The binder covers a surface of the target where a helix rich in leucine, isoleucine and arginine runs into a loop, next to further loops and the edge of a second helix. The target is an HNH endonuclease signature motif containing protein from Atopobiaceae, possibly a single domain of it, and the binder is a helical minibinder of 79 residues.

Target sequence: MATDPRRKNGARRNAIRKRIASLGLPCALCGAPIDYTLGAGEPLSFEVDEIVPVSLGGNPLDISNCQPAHRHCNLKRSNMTMQQWRSREAATKARQAPNKTTTQW

Starting binder sequence: SEAQQELNQLVLILLQRIEEQGDEEFYKKVVKVFREVVAKNPNITAEEFAEYLMKHPDFKGYRDWFRKTLKEILPEVFQ

Co-folded model of the target and the binder:
Amino acid sequence: MATDPRRKNGARRNAIRKRIASLGLPCALCGAPIDYTLGAGEPLSFEVDEIVPVSLGGNPLDISNCQPAHRHCNLKRSNMTMQQWRSREAATKARQAPNKTTTQW
Amino acid sequence: SEAQQELNQLVLILLQRIEEQGDEEFYKKVVKVFREVVAKNPNITAEEFAEYLMKHPDFKGYRDWFRKTLKEILPEVFQ
Repeated sequence: MATDPRRKNGARRNAIRKRIASLGLPCALCGAPIDYTLGAGEPLSFEVDEIVPVSLGGNPLDISNCQPAHRHCNLKRSNMTMQQWRSREAATKARQAPNKTTTQW
Repeated sequence: SEAQQELNQLVLILLQRIEEQGDEEFYKKVVKVFREVVAKNPNITAEEFAEYLMKHPDFKGYRDWFRKTLKEILPEVFQ
């Protein structure tokens, strides 16, 4: 029998994709809706992201470790933990907000 | 958000277990109800959604299944 786990993993991964897509979930990384009709390669197309990255021991075949993301958001997250990602997003938001008290100079 | 992640994890685990039982109609009902509820209440929590499922009239025949299954997924909320 084949020793290539990608063939077995591919079928299980596709089942996970179908389940997530059937729910119409928004992007777990940015919170905005996903258009699940977009073709692969589009920046806003759906990809399955791991809550715990594979590089950090996360299981990509564990449905409780899977979440939907835009392709663009998934690439930006890279292999950050969700804590690192949320901290980066919080810092970005703070940088955009602090001028409100001085805006009307 | 963490609450939305918990909700997503709950419903995905439920769907996986339903699919393992081969109950296609049950699967479709849960998907339909989830999409309708989230559209009307995008901030619903996993605990609130689980309680909604338990009380939903379309799931009357599945309440024992839900009680058992949700106790395994959300042991702090359901007993």

All structures and binding effects described here are computed, and confirming them would take experiments.

In the starting model, binder helix 1 lies along the site. Its L12 rests against target R19, I20, L23 and I63, and its E2 and E19 form salt bridges with target R86 and R19, respectively. Binder helix 2 adds contacts from V31, F34 and R35. Each design is made from, and compared with, the reference, meaning the best binder so far. Mutations always refer to the binder.

The F34H mutant should bind the target less avidly than the reference, here the starting binder. Binder F34, in helix 2, lies against target L23 and L25, whereas the mutant cannot be placed on the target with confidence. The more polar histidine ring is probably a poor partner for these leucines.

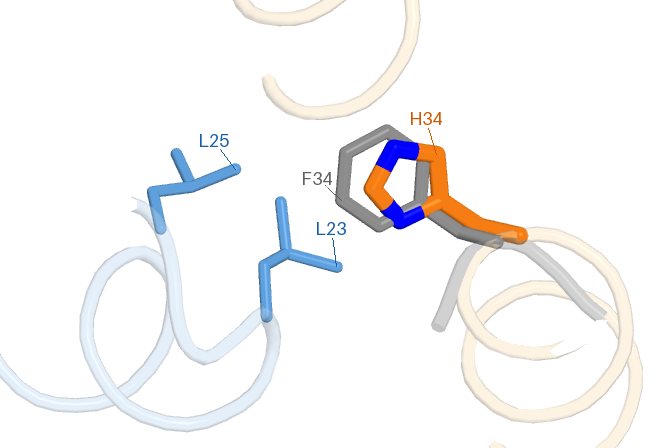
F34H beside target L23 and L25, with the old side chain in gray, the new one in orange and target residues in blue. These views use one predicted model apiece and draw its polar contacts as dashes; the discussion ignores those that don't recur across predictions.

The V11D mutation is predicted to compromise affinity severely. Binder V11, in helix 1, makes a nonpolar contact with target L23, and no reliable complex emerges with aspartate in its place. A likely reason is the cost of stripping water from a carboxylate next to a leucine, which offers no compensating charge.

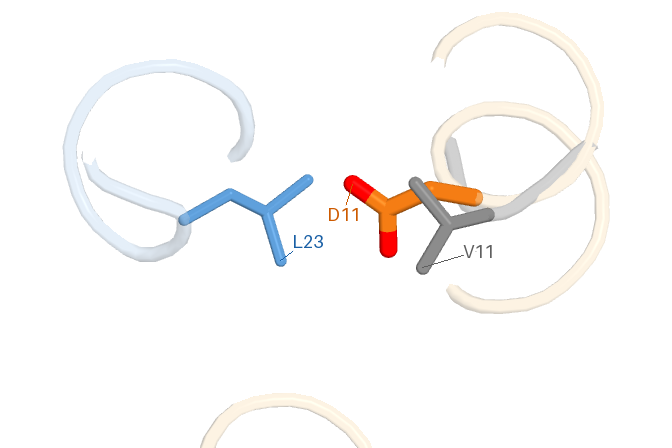
V11D near target L23, with the mutant laid onto the earlier design's pose.

The E76K change is expected to help binding. Position 76 lies in binder helix 4, and neither glutamate nor lysine has a lasting contact with the target. Elsewhere, binder R35 loses its contact with target L23. The contacts do not explain the gain. E76K is carried forward in the new reference.

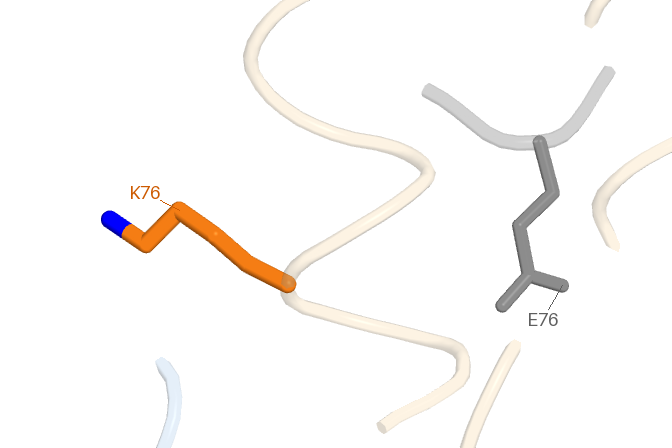
E76K, with the old binder laid onto the new pose and no target residue near enough to draw.

The S1P+V11M+L12V+Y27R mutant should bind far less avidly than the reference. Binder S1 only grazes target R86, and binder Y27 is similarly marginal at target R19 and S22. Binder V11 and L12, however, both meet target L23, with L12 also reaching R19, I20 and I63. The mutant has no trustworthy binding arrangement. Reshaping this nonpolar pair is a plausible cause, but the mutations are not tested separately.

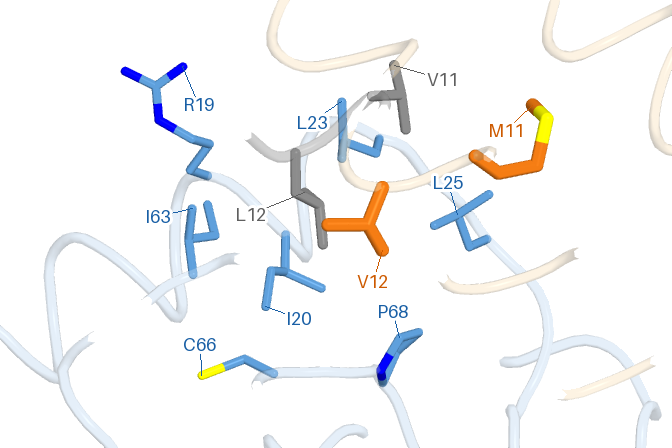
L12V and V11M among target residues including R19, I20, L23 and I63.

The E2W+Q16E mutations are predicted to boost affinity. At the start of binder helix 1, E2 only brushes target R86 in the reference, while the broad ring of W2 lies against target M82, Q83 and R86. Binder E16 keeps the glutamine's contacts with target R19 and I63 and adds a salt bridge to R19. Added surface, added charge pairing or both could be responsible. Both mutations enter the reference.

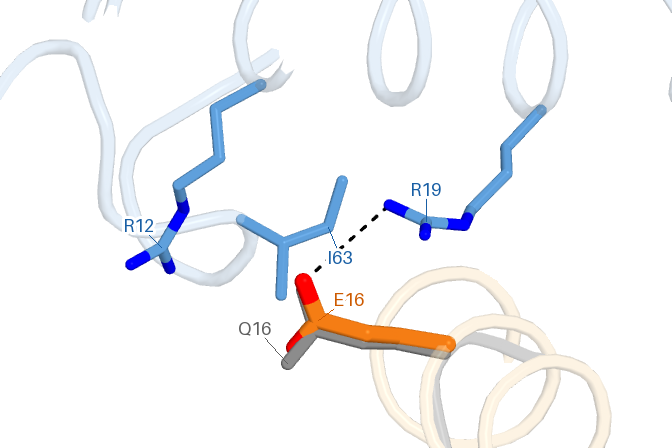
Q16E with target R12, R19 and I63.

The F34Y change hurts binding in the model. Tyrosine keeps the contacts of binder F34 with target L23 and L25, so no lost contact accounts for the decline. Taken with F34H, the result suggests that a polar group is unwelcome in this nonpolar setting.

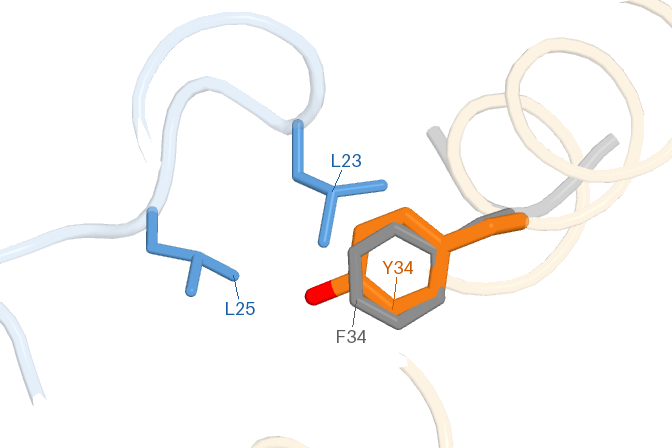
F34Y beside target L23 and L25.

The Q5R+Q9K+E16Q+E19D mutant is expected to bind much more weakly than the reference. Binder Q5 and Q9 both touch target I51 and hydrogen-bond to target R86 and the S64 backbone, respectively. In the mutant, binder R5 has no persistent partner and K9 merely touches target S64. Binder Q16 loses target R19, although D19 retains a salt bridge to it, and W2 loses its target contacts. Every mutation but E19D makes the binder more positive, which may suit this arginine-bearing surface poorly.

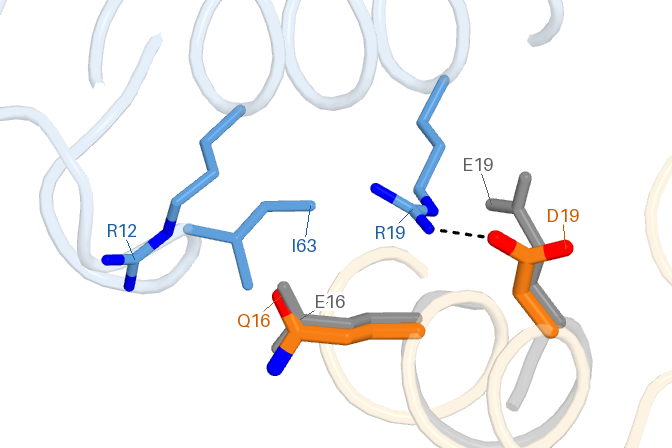
E16Q and E19D with target R12, R19 and I63.

The W2F+Q9R+L15A+E19D mutations sharply compromise predicted affinity. Binder F2 reaches only target R86, giving up M82 and Q83, and the short A15 touches target R19 instead of L23. Binder R9 and D19 preserve the interactions of the residues they replace. Elsewhere, binder F34 leaves target L23 and the salt bridge from binder E16 to target R19 disappears. Thinner coverage of target L23 may contribute, though no single mutation can be blamed.

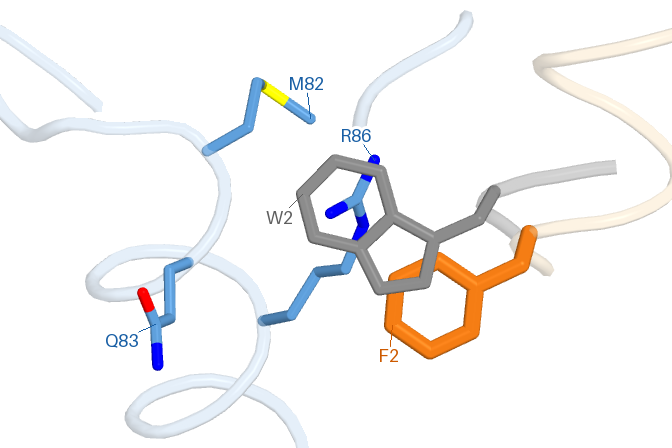
W2F with target M82, Q83 and R86.

The Q9F+V11P change is computed to hurt binding badly. In the reference, binder Q9 meets target I51 and the S64 backbone, and binder V11 meets target L23. The mutant's position on the target is uncertain. Phenylalanine cannot make the glutamine's hydrogen bond, and proline tends to break a helix from within, so either could be at fault.

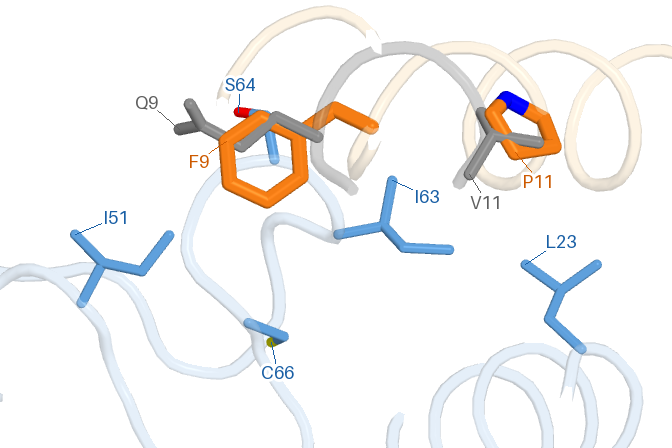
Q9F and V11P with target residues including L23, I51 and S64.

The L12I+L15G+Y27H+R35K mutant should bind far less avidly than the reference. Binder I12 trades target R19 for L25, G15 has no side chain to offer target L23, and H27 lacks even the tyrosine's glancing contacts. Binder K35 keeps the hydrogen bond to the target S22 backbone and touches L23. Binder E16 gains a salt bridge to target R12, but binder Q5 and F34 lose target I51 and L23, respectively. Glycine, which also destabilizes helices, is a reasonable but unproven suspect.

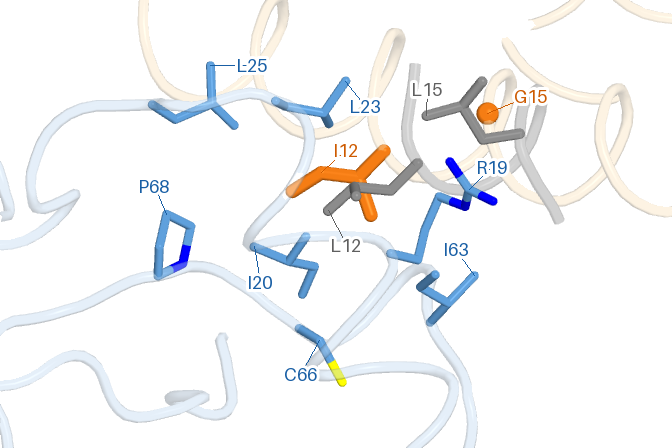
L12I and L15G among target residues including R19, I20, L23, L25 and I63.

The S1P+I13Y mutations are expected to compromise affinity heavily. Binder S1 is peripheral, near target R86, while binder I13 sits against target S64. No dependable complex is obtained for the mutant. Tyrosine may be too bulky beside this target loop, but S1P is also present in an earlier design with a large predicted loss and cannot be excluded.

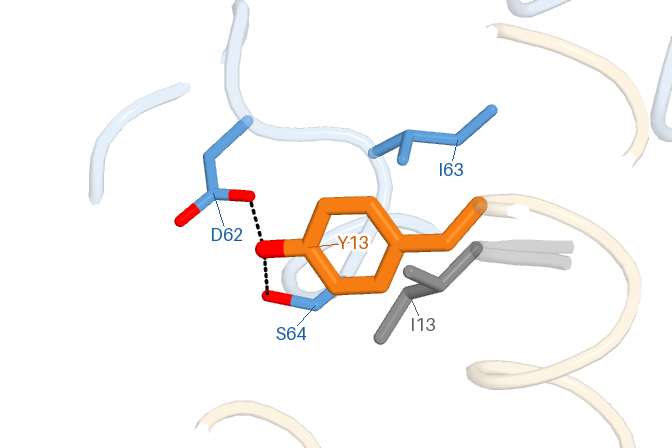
I13Y beside target D62, I63 and S64.

The E19H change is predicted to be roughly neutral for binding. Histidine still touches target R19 but lacks the salt bridge of binder E19. Binder E16 switches its salt bridge from target R19 to R12, binder L15 picks up target R19, and binder V11 loses target L23. These rearrangements may offset one another, and salt bridges to target R19 appear dispensable in this background. The reference is unchanged.

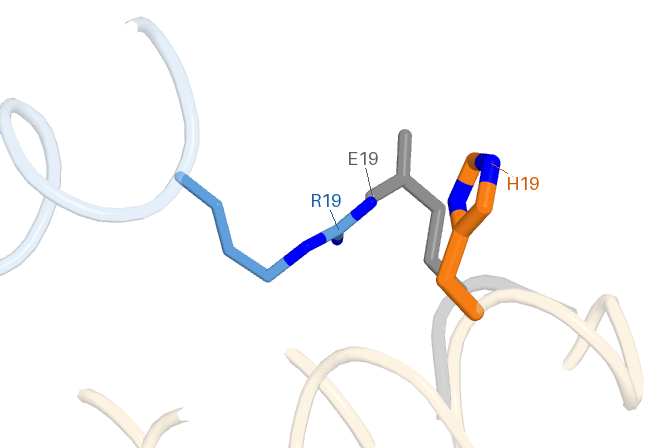
E19H beside target R19.

The L12F+E16D mutant should bind much less avidly than the reference. Binder F12 loses target R19 but keeps I20, L23 and I63 and extends to L25, C66 and P68. Binder D16 pairs with both target R12 and R19, and binder Y27 gains a hydrogen bond to target R19. This richer set of contacts does not explain the loss, although the larger ring might fit the leucine's site with strain.

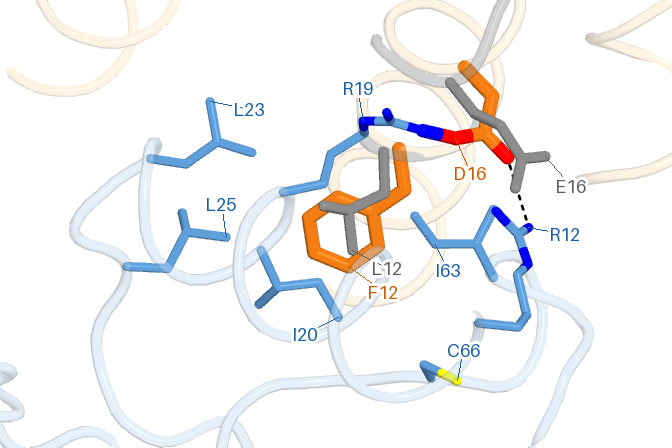
L12F and E16D with target residues including R12, R19, I20, L23 and I63.

The N8R+Q9H mutations compromise computed affinity. Binder R8 keeps the asparagine's contact with target L25, reaches Q67 and P68, and hydrogen-bonds to the C66 backbone, while binder V31 gains target S22. However, binder H9 loses target I51 and the hydrogen bond to the S64 backbone. Binder Q5 also leaves target I51, and binder W2 leaves target M82 and Q83. The losses near the start of helix 1 seem to outweigh the gains.

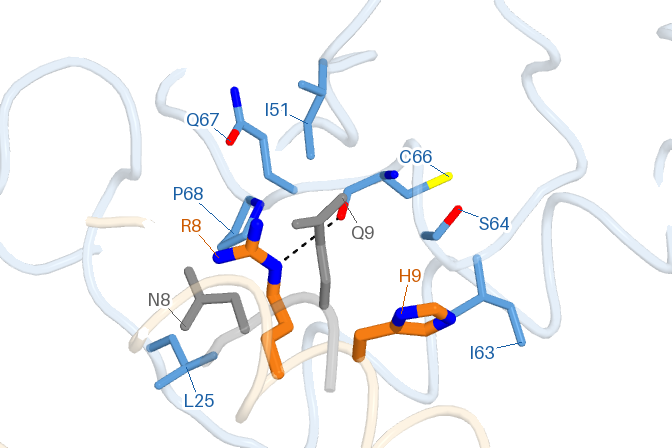
N8R and Q9H with target residues including L25, I51, S64, C66, Q67 and P68.

The W2E+E19D+Y27A+F34V change is predicted to help binding. Binder E2 retains only target R86, D19 keeps the salt bridge to target R19, A27 remains marginal, and V34 touches target L23 but not L25. Binder Q4 now hydrogen-bonds to the backbone of target P26 and C27. Binder L15 gains target R19 as L12 and E16 stop resting against it, and binder N8 leaves target L25. Every new side chain is smaller, which may let the binder settle differently, but this design alone cannot assign credit. All four mutations pass into the reference.

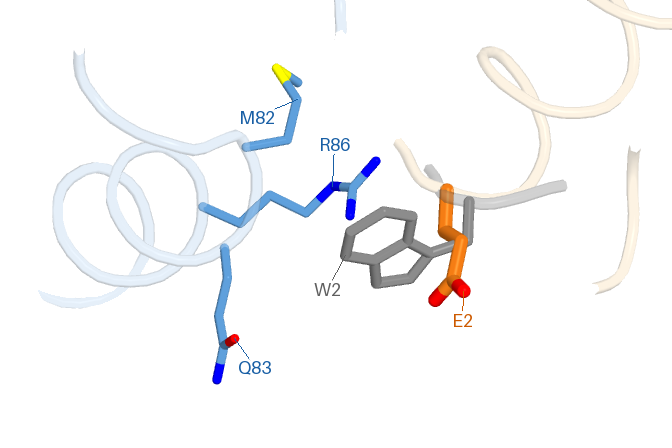
W2E with target M82, Q83 and R86.

The S1A+Q4A+D19E+R35M mutant should bind far less avidly than the reference. Binder A4 and M35 still touch the target, but their side chains cannot hydrogen-bond to its backbone at P26 and C27 or at S22, respectively. Binder Q9 also loses its bond to target S64, while binder E19 keeps the salt bridge to target R19. New contacts, including binder A1 with target C30, Q5 with target A28 and N8 with target L25 and P26, suggest that helix 1 has shifted.

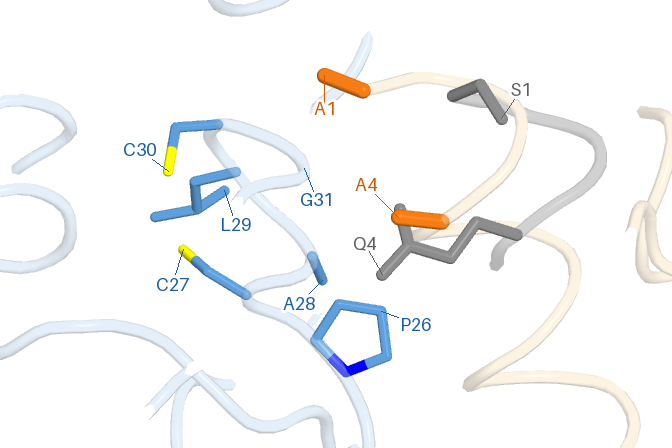
Q4A and S1A beside the target loop from P26 to G31.

The D19E mutation alone is predicted to compromise affinity severely, so it may account for much of the preceding loss. Both acids form a salt bridge with target R19. With glutamate, however, binder Q4 loses its hydrogen bonds to target P26 and C27, and binder N8 returns to target L25. The extra methylene may displace helix 1 enough to disturb its far end. The benefit of aspartate seems to depend on context, since it does not rescue the two earlier designs that pair it with other mutations and fare poorly.

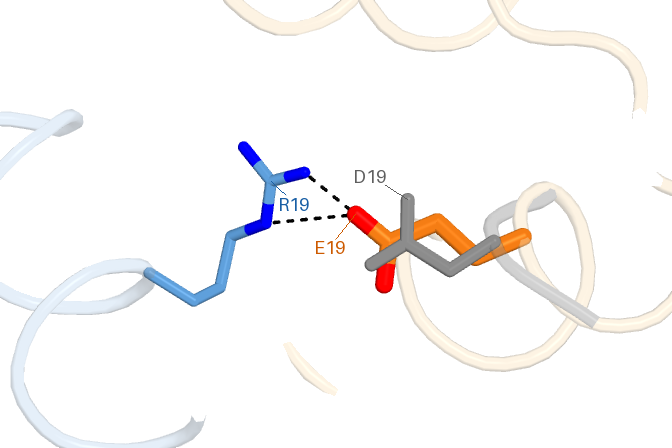
D19E beside target R19.

The best design overall is Q16E+E19D+Y27A+F34V+E76K relative to the start, with position 2 restored to glutamate. It is predicted to bind far better than the starting binder, and its interface is modelled with confidence.

Final binder sequence: SEAQQELNQLVLILLERIDEQGDEEFAKKVVKVVREVVAKNPNITAEEFAEYLMKHPDFKGYRDWFRKTLKEILPKVFQ

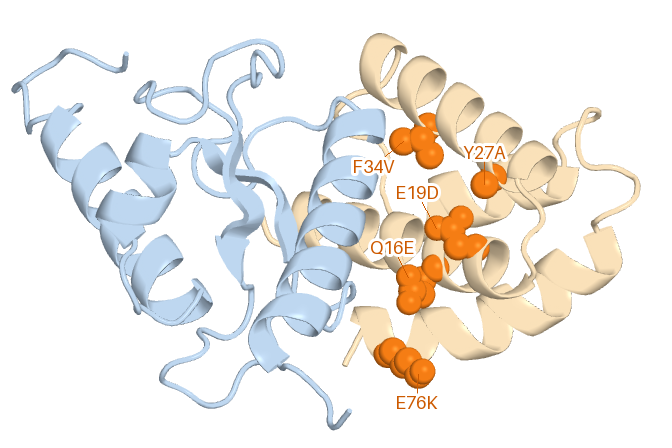
The final complex, with the target in pale blue, the binder in pale orange and side chains that differ from the start as orange spheres.

The predictions favor a nonpolar cluster around target L23, supplied by binder V11, L12, L15, V31 and V34, with L12 also reaching target I20 and I63. Around it they favor side chains that hydrogen-bond to the target backbone: binder Q4 to P26 and C27, Q9 to S64, and R35 to S22. Binder Q5 adds a hydrogen bond to target R86 and, with Q9, covers target I51. The target's arginines are met by acids, binder E16 at R12 and binder D19 at R19, and in the final background aspartate is strongly preferred to glutamate at position 19. Lysine is favored over glutamate at binder position 76, for reasons the contacts leave open.

The predictions argue against aspartate at binder position 11 and polar rings at position 34. Less firmly, because these mutations occur only in combination, they disfavor proline or glycine within helix 1, replacing L12, shortening L15, and positive charge at positions 5, 8 and 9. Additional contacts alone do not ensure better predicted binding to this target.